The target is a predicted metal-binding protein from Acidaminococcaceae.

Target sequence: MKKVAIIRCLDVSMRCVGASCMKSFNNRTVKFERYGDEKLELFAGLTCNGCGKTVENDEGLKKKLDRLAEEPVDVVHFSSCTNKKDKENPELKKRCPWVEKMKDYLEGKGVEVVYGTHH

Starting nanobody, numbered sequentially along the chain: QVQLVESGGGLVQAGGSLRLSCAASGFTVRTNNMAWYRQAPGKEREWVAAIFSSGGSTRYADSVKGRFTISRDNAKNTVYLQMNSLKPEDTAVYYCNVYVRMEYGRKEEYWGQGTQVTVSA

Predicted starting complex, target first:
Amino acid sequence: MKKVAIIRCLDVSMRCVGASCMKSFNNRTVKFERYGDEKLELFAGLTCNGCGKTVENDEGLKKKLDRLAEEPVDVVHFSSCTNKKDKENPELKKRCPWVEKMKDYLEGKGVEVVYGTHH
Amino acid sequence: QVQLVESGGGLVQAGGSLRLSCAASGFTVRTNNMAWYRQAPGKEREWVAAIFSSGGSTRYADSVKGRFTISRDNAKNTVYLQMNSLKPEDTAVYYCNVYVRMEYGRKEEYWGQGTQVTVSA
Repeated sequence: MKKVAIIRCLDVSMRCVGASCMKSFNNRTVKFERYGDEKLELFAGLTCNGCGKTVENDEGLKKKLDRLAEEPVDVVHFSSCTNKKDKENPELKKRCPWVEKMKDYLEGKGVEVVYGTHH
Repeated sequence: QVQLVESGGGLVQAGGSLRLSCAASGFTVRTNNMAWYRQAPGKEREWVAAIFSSGGSTRYADSVKGRFTISRDNAKNTVYLQMNSLKPEDTAVYYCNVYVRMEYGRKEEYWGQGTQVTVSA
């Protein structure tokens, strides 16, 4: 059995309920196919704390990520909404730089990170 | 019932290489995150490398990055640490580590007995 958390973009979450992420988790589709028949528990659904927030400058974000690591969760999926089209290079999707910092922090605590949910 | 058995340690000259093995039983290495730690005399145990289960991605401590490689053989249920360009400061007992999630969500931590690596100048 694995404990899973899904982290979504705070900005997108103000207008999106995350249904596609939940459907993919519940139906084991797309990025959740990787677990096969292994039992999964969705431990937490959460957001970042906004653009520019890091574990070094935002106590709340550090608390949230530490809680995931202390459980510990086995794997964190960053929602597909954390990949945004680059205005300067519209053919590229640009991963949020603050997500990459969160990934580094979580991996340093032994938590696996996967980019994506329903795409 | 979970067991981790390290092997492959020994005495080696600086600049040399060793490959450590961690044979696992009671769980499947393919579906669990695995790590190597080391402990030099009089020092705290420190993390060295990890291999993550679902994507097989790896991560290394800065002190070993570029010199050490963690890998796994799922058919043999074994994790490896290839250590190249060894330095005297790599001298330590090396431990394999896993957290295995039990029924009802509790995670249990397991360590091997360790294998001594000694790097002479």

All structures and effects on binding described here are computational predictions, and none has been measured.

The first step makes the mutation Y104->D in the binder's CDR3. The starting design has no reliable placement on the target, so the tyrosine has no known partner. With this change, predicted affinity falls. The variant is also unplaced, leaving no contacts to explain the loss, and the starting sequence remains the working design.

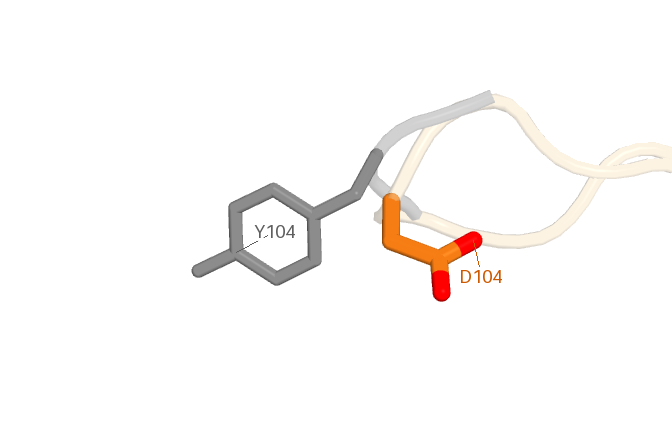
Y104->D with the old binder overlaid on the new pose and no target residue near enough to draw; close-ups show old side chains in gray, new ones in orange and target residues in blue. In every panel, a dashed line is a polar contact in that particular model; the description keeps to bonds found in a majority of the models.

The second step, R101->I, replaces a charged CDR3 residue, likewise without assignable contacts, with a hydrophobic one. The variant shows decreased predicted affinity relative to the working design and is dropped. Its position on the target is still uncertain, so the cause is unclear.

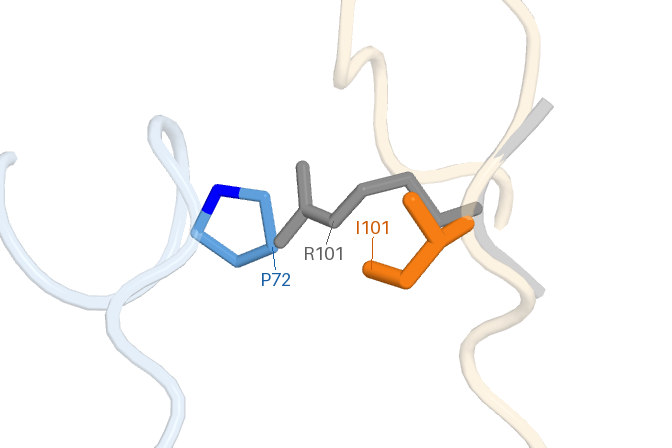
R101->I near target P72, with the old binder overlaid on the new pose.

The third step combines T31->D in CDR1, S54->V in CDR2 and E103->A in CDR3, none of which has an established contact beforehand. The prediction is a probable gain in affinity, and all three enter the working design. The binder now adopts a defined pose. V54 rests against target K2, R34 and Y35, while D31 only grazes K2 and A103 makes no lasting contact. Valine plausibly suits the tyrosine ring and the hydrocarbon stems of the basic residues, although its contribution is not isolated.

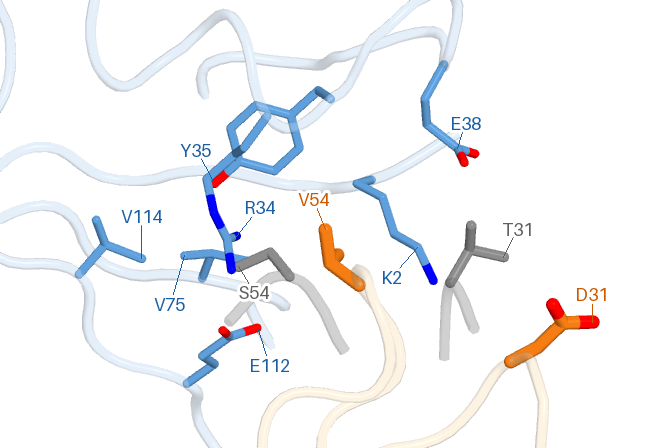
S54->V and T31->D with target K2, R34, Y35 and V75.

The fourth step is G55->L, at a CDR2 glycine with no persistent target contact. Set against the working design, the variant's predicted affinity comes out ahead, and the leucine is kept. L55 packs against target R34, Y35 and E112, and its backbone hydrogen-bonds to E112. Binder V54 trades R34 for V75 and gains its own backbone bond to E112. Hydrogen bonds from binder Y37 to target G108 and from binder S53 to target K2 are lost, but the added nonpolar packing and backbone pairing apparently outweigh them.

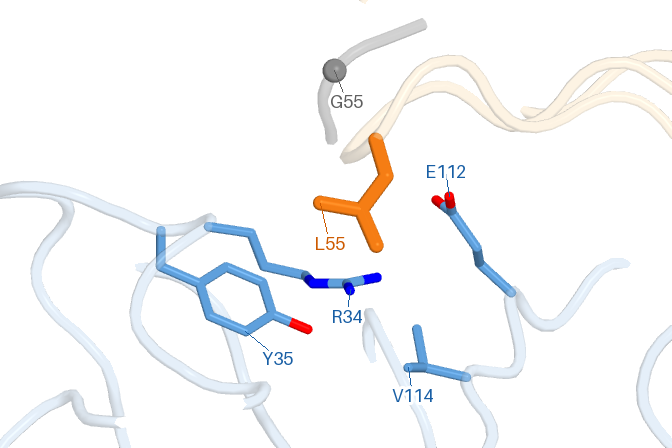
G55->L with target R34, Y35, E112 and V114.

The fifth step introduces N33->Y, S53->R and V54->K. Binder N33 hydrogen-bonds to the backbone of target G110, S53 brushes E112, and V54 sits among K2, Y35 and V75. With these mutations, modelled affinity falls sharply, and they are discarded. No dependable pose remains. A lysine beside target K2 may be repelled, and tyrosine may be too large to replace the asparagine's bond, but the effects cannot be separated.

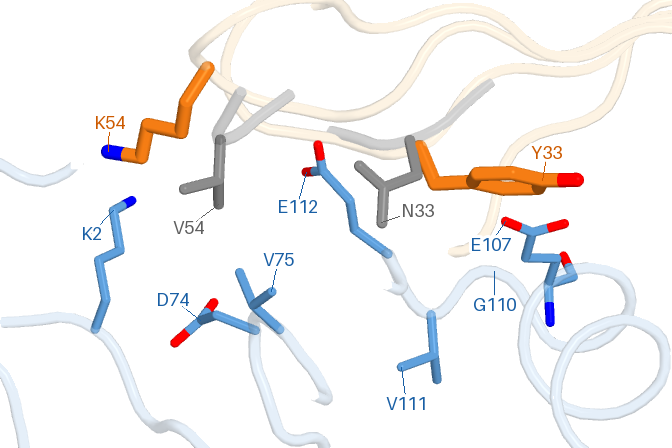
V54->K and N33->Y overlaid on the earlier pose, near target K2, V75 and G110.

The sixth step pairs F52->L with L55->F in CDR2. F52 lies across target E107, G110, V111 and E112, and L55 covers R34, Y35 and E112. The variant has greatly decreased predicted affinity and is not retained. The binder loses its defined placement even though both positions stay hydrophobic, which suggests that shape matters at one or both.

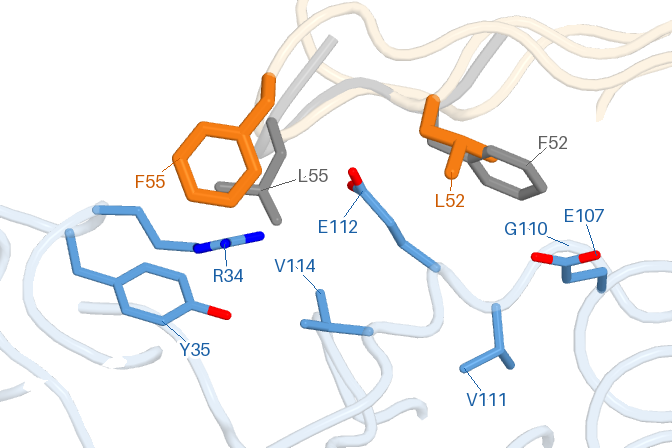
L55->F and F52->L overlaid on the earlier pose, near target R34, Y35, G110 and E112.

The seventh step tests V54->T and S57->D. The valine packs against target K2, Y35 and V75, and the serine hydrogen-bonds to E112. The computed result is probably a large loss of affinity, so the working design stands. The variant cannot be placed reliably. Threonine is close to valine in shape, making aspartate the likelier cause, since it replaces a hydrogen-bond donor with a negative charge facing a glutamate.

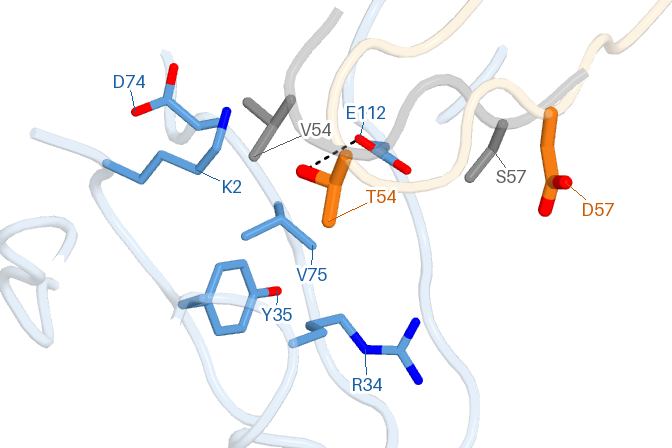
V54->T and S57->D with target K2, Y35, V75 and E112.

The eighth step makes F52->R alone, replacing the ring that covers target E107 and G110 through E112. Its predicted affinity comes out far behind, and phenylalanine stays. The pose becomes uncertain. Although the nearby glutamates might seem to invite arginine, this site appears to need a flat, nonpolar face, which can lie close over a glycine.

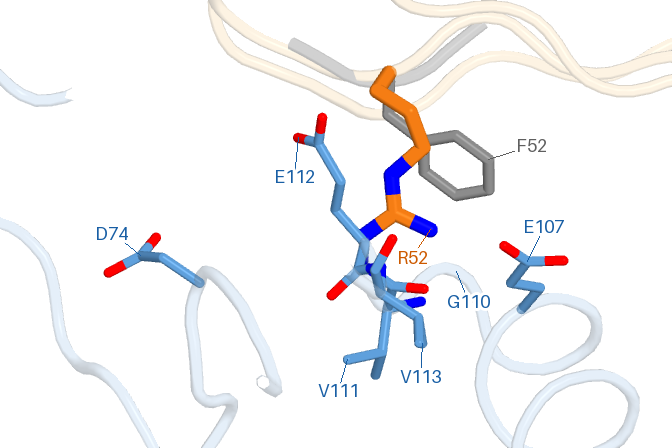
F52->R overlaid on the earlier pose, near target E107, G110, V111 and E112.

The ninth step combines L55->V, S57->H and K107->F. Binder L55 contacts target R34, Y35 and E112, and S57 bonds to E112. In CDR3, K107 packs against target P72 and hydrogen-bonds to the backbones of A69 and K109. Predicted affinity drops steeply, and the mutations are set aside. No clear pose survives. Phenylalanine cannot donate the lysine's hydrogen bonds and valine has less reach than leucine, though any of the changes could be responsible.

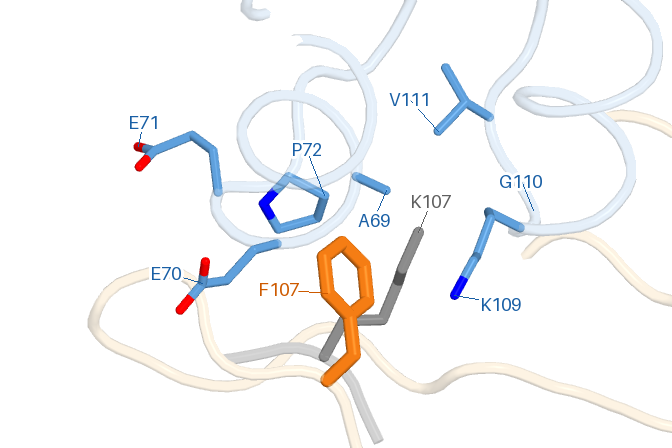
K107->F overlaid on the earlier pose, near target A69, P72 and K109.

The tenth step applies F52->N and L55->Y to the residues covering the target's G110 region and its R34 and Y35. Modelled affinity is much decreased, and neither is adopted. The binder again lacks a settled position. As in the sixth step, the ring leaves position 52 while one arrives at 55, so lost packing and crowding are both possible.

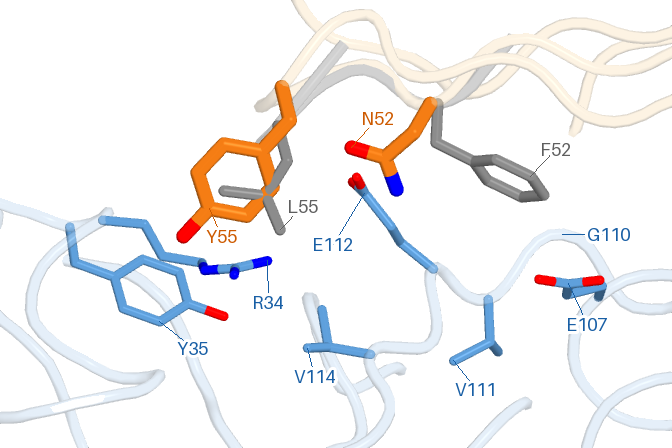
L55->Y and F52->N overlaid on the earlier pose, near target R34, Y35, G110 and E112.

The eleventh step is V54->D, at the valine lodged among target K2, Y35 and V75. The prediction points to a large loss of affinity, and valine is retained. The variant has no trustworthy pose. Aspartate could in principle pair with K2, but burying its charge in a nonpolar site near target D74 and E112 probably costs more.

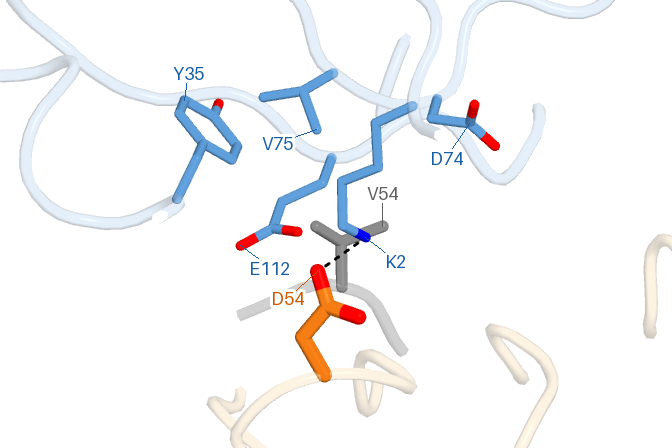
V54->D with target K2, Y35, D74, V75 and E112.

The twelfth step brings together R30->I, L55->G and Y104->T. Of the original residues, only L55 steadily touches the target, at R34, Y35 and E112. Predicted affinity comes out well behind that of the working design, which is unchanged. The pose is lost. Removing the leucine's packing likely contributes, but the third step's design held a pose with G55, so the other mutations may also matter.

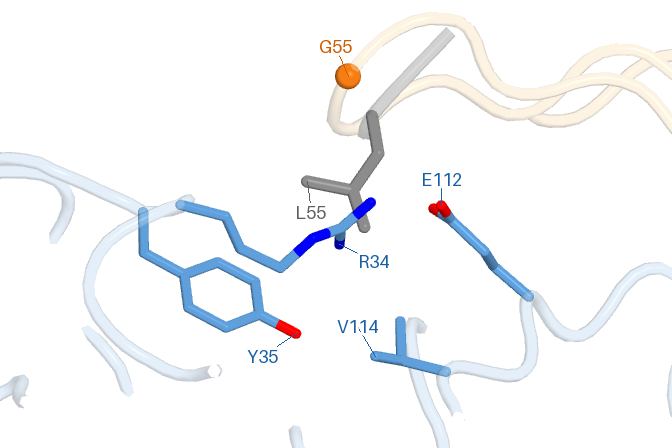
L55->G with target R34, Y35, E112 and V114.

The thirteenth step makes T58->I and K107->R. T58 has no lasting contact, whereas K107 touches target P72 and bonds to the backbones of A69 and K109. Predicted affinity rises substantially, and both join the working design. R107 keeps the lysine's contacts and adds a bond to the G110 backbone, while I58 makes no steady contact. Binder Y37 regains its bond to target G108, and the backbones of binder L55 and G56 gain bonds to R34 and E112, respectively. Arginine's broad guanidinium group probably suits the clustered carbonyls where the target's helices end, although an indirect contribution from I58 cannot be excluded.

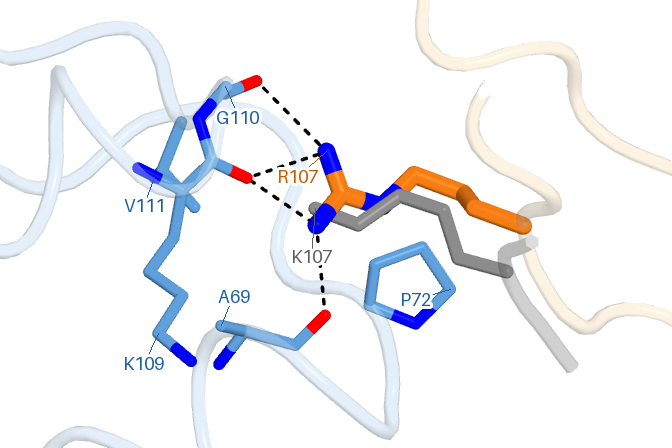
K107->R with target A69, P72, K109 and G110.

The fourteenth step combines V54->T and R101->I. V54 packs against target K2, Y35 and V75, while R101 touches P72 and forms a salt bridge with D74. The variant shows decreased predicted affinity and is not carried forward. T54 preserves the valine's contacts, and binder L55 now also reaches V75. I101 still touches P72 but cannot pair with D74. The missing salt bridge is a likely cause, though threonine's polarity may add to the cost.

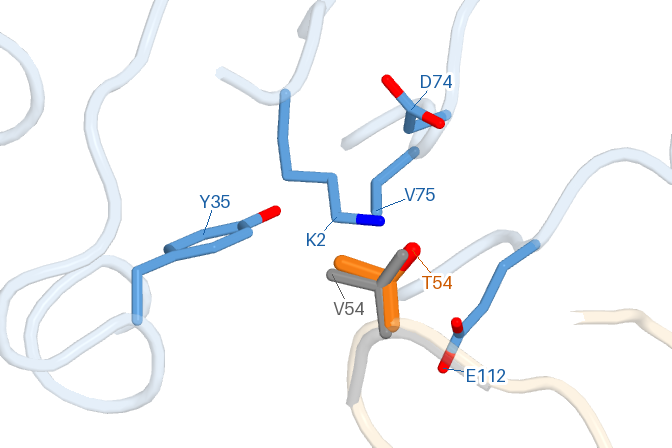
V54->T with target K2, Y35, V75 and E112.

The fifteenth step tests R107->L alone, replacing the arginine that contacts target P72 and bonds to A69, K109 and G110. A large loss of affinity is the probable outcome in the model, and arginine stays. L107 makes no persistent contact. Binder Y37 also loses its bond to G108, and binder Y99 its packing against K109 and G110, suggesting that the arginine's hydrogen bonds steady this whole side of the interface.

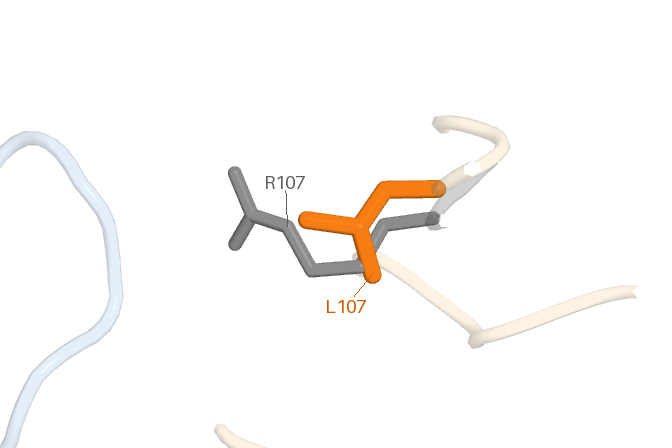
R107->L with the old binder overlaid on the new pose and no target residue near enough to draw.

The sixteenth step alters CDR3 with R101->Y, R106->H and R107->M. R101 pairs with target D74, R106 skims E70 and E71, and R107 bonds to the backbone around K109. Predicted affinity comes out far behind, and the arginines are kept. The variant has no reliable placement. Methionine offers length without hydrogen-bond donors, and the combined loss of positive charge probably also hurts beside these acidic residues.

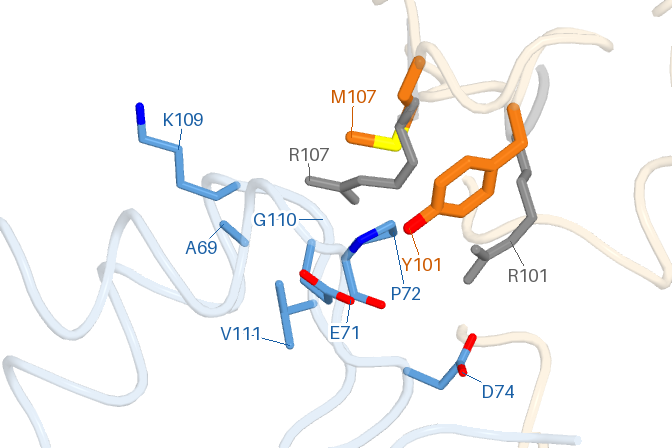
R107->M and R101->Y overlaid on the earlier pose, near target A69, P72, D74 and K109.

The seventeenth step introduces V54->Q, Y99->H and R107->N. V54 occupies the site by target Y35, Y99 packs against K109 and G110, and R107 bonds to A69, K109 and G110. Computed affinity falls markedly, leaving the working design in place. Q54 exchanges Y35 for D74, and binder L55 gains V75 but loses its bond to R34. H99 keeps its packing and adds a bond to the K109 backbone, whereas N107 retains only P72. Asparagine is probably too short to reach the carbonyls, though it may not account for the whole loss.

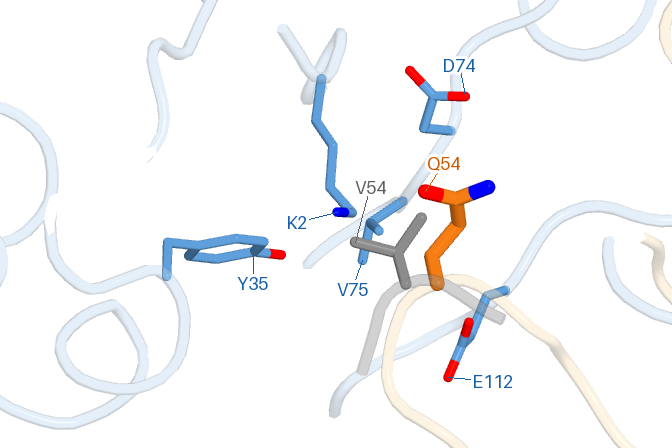
V54->Q with target K2, Y35, D74 and V75.

The eighteenth step revisits V54->D, now with I58 and R107 present and the valine still against target K2, Y35 and V75. Predicted affinity is greatly decreased, and the mutation is dropped. The pose again becomes uncertain, suggesting that the added bonds elsewhere cannot offset a negative charge here.

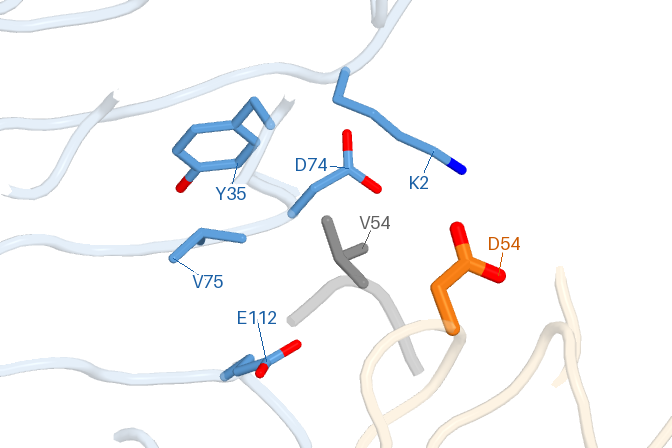
V54->D overlaid on the earlier pose, near target K2, Y35, D74 and V75.

The best design overall is that of the thirteenth step, carrying T31->D, S54->V, G55->L, T58->I, E103->A and K107->R. It has a confidently modelled interface and is predicted to bind far better than the starting nanobody.

Final sequence: QVQLVESGGGLVQAGGSLRLSCAASGFTVRDNNMAWYRQAPGKEREWVAAIFSVLGSIRYADSVKGRFTISRDNAKNTVYLQMNSLKPEDTAVYYCNVYVRMAYGRREEYWGQGTQVTVSA

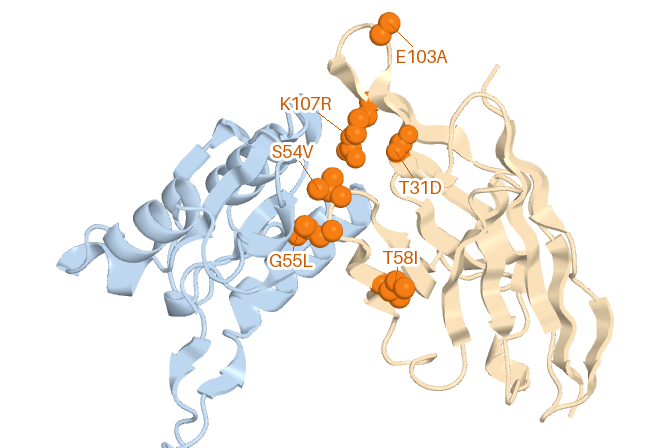
The final complex, with the target in pale blue, the binder in pale orange and side chains that differ from the start as orange spheres.

Against this target, the predictions favor a CDR2 that combines fitted nonpolar side chains with hydrogen bonding to the E112 strand. Binder F52 supplies an aromatic face over target G110, V54 a compact branched group among K2, Y35 and V75, and L55 a longer aliphatic group against R34 and Y35. The backbone of binder residues 54 to 57 and the S57 hydroxyl engage E112. On the other side, the predictions favor arginine at binder 107 for the backbones of target A69, K109 and G110, and at 101 for D74. Binder N33, Y37 and Y99 contact target G108 through G110, and binder R59 pairs with E107, although Y37 and R59 are never varied.

The predictions argue most directly against aspartate at binder 54, arginine at 52 and leucine at 107. Combined mutations also suggest avoiding lysine at 54, aromatic rings at 55, an acid at 57, loss of the charge at 101, and any residue at 107 that is too short or too nonpolar to bond to the target's backbone.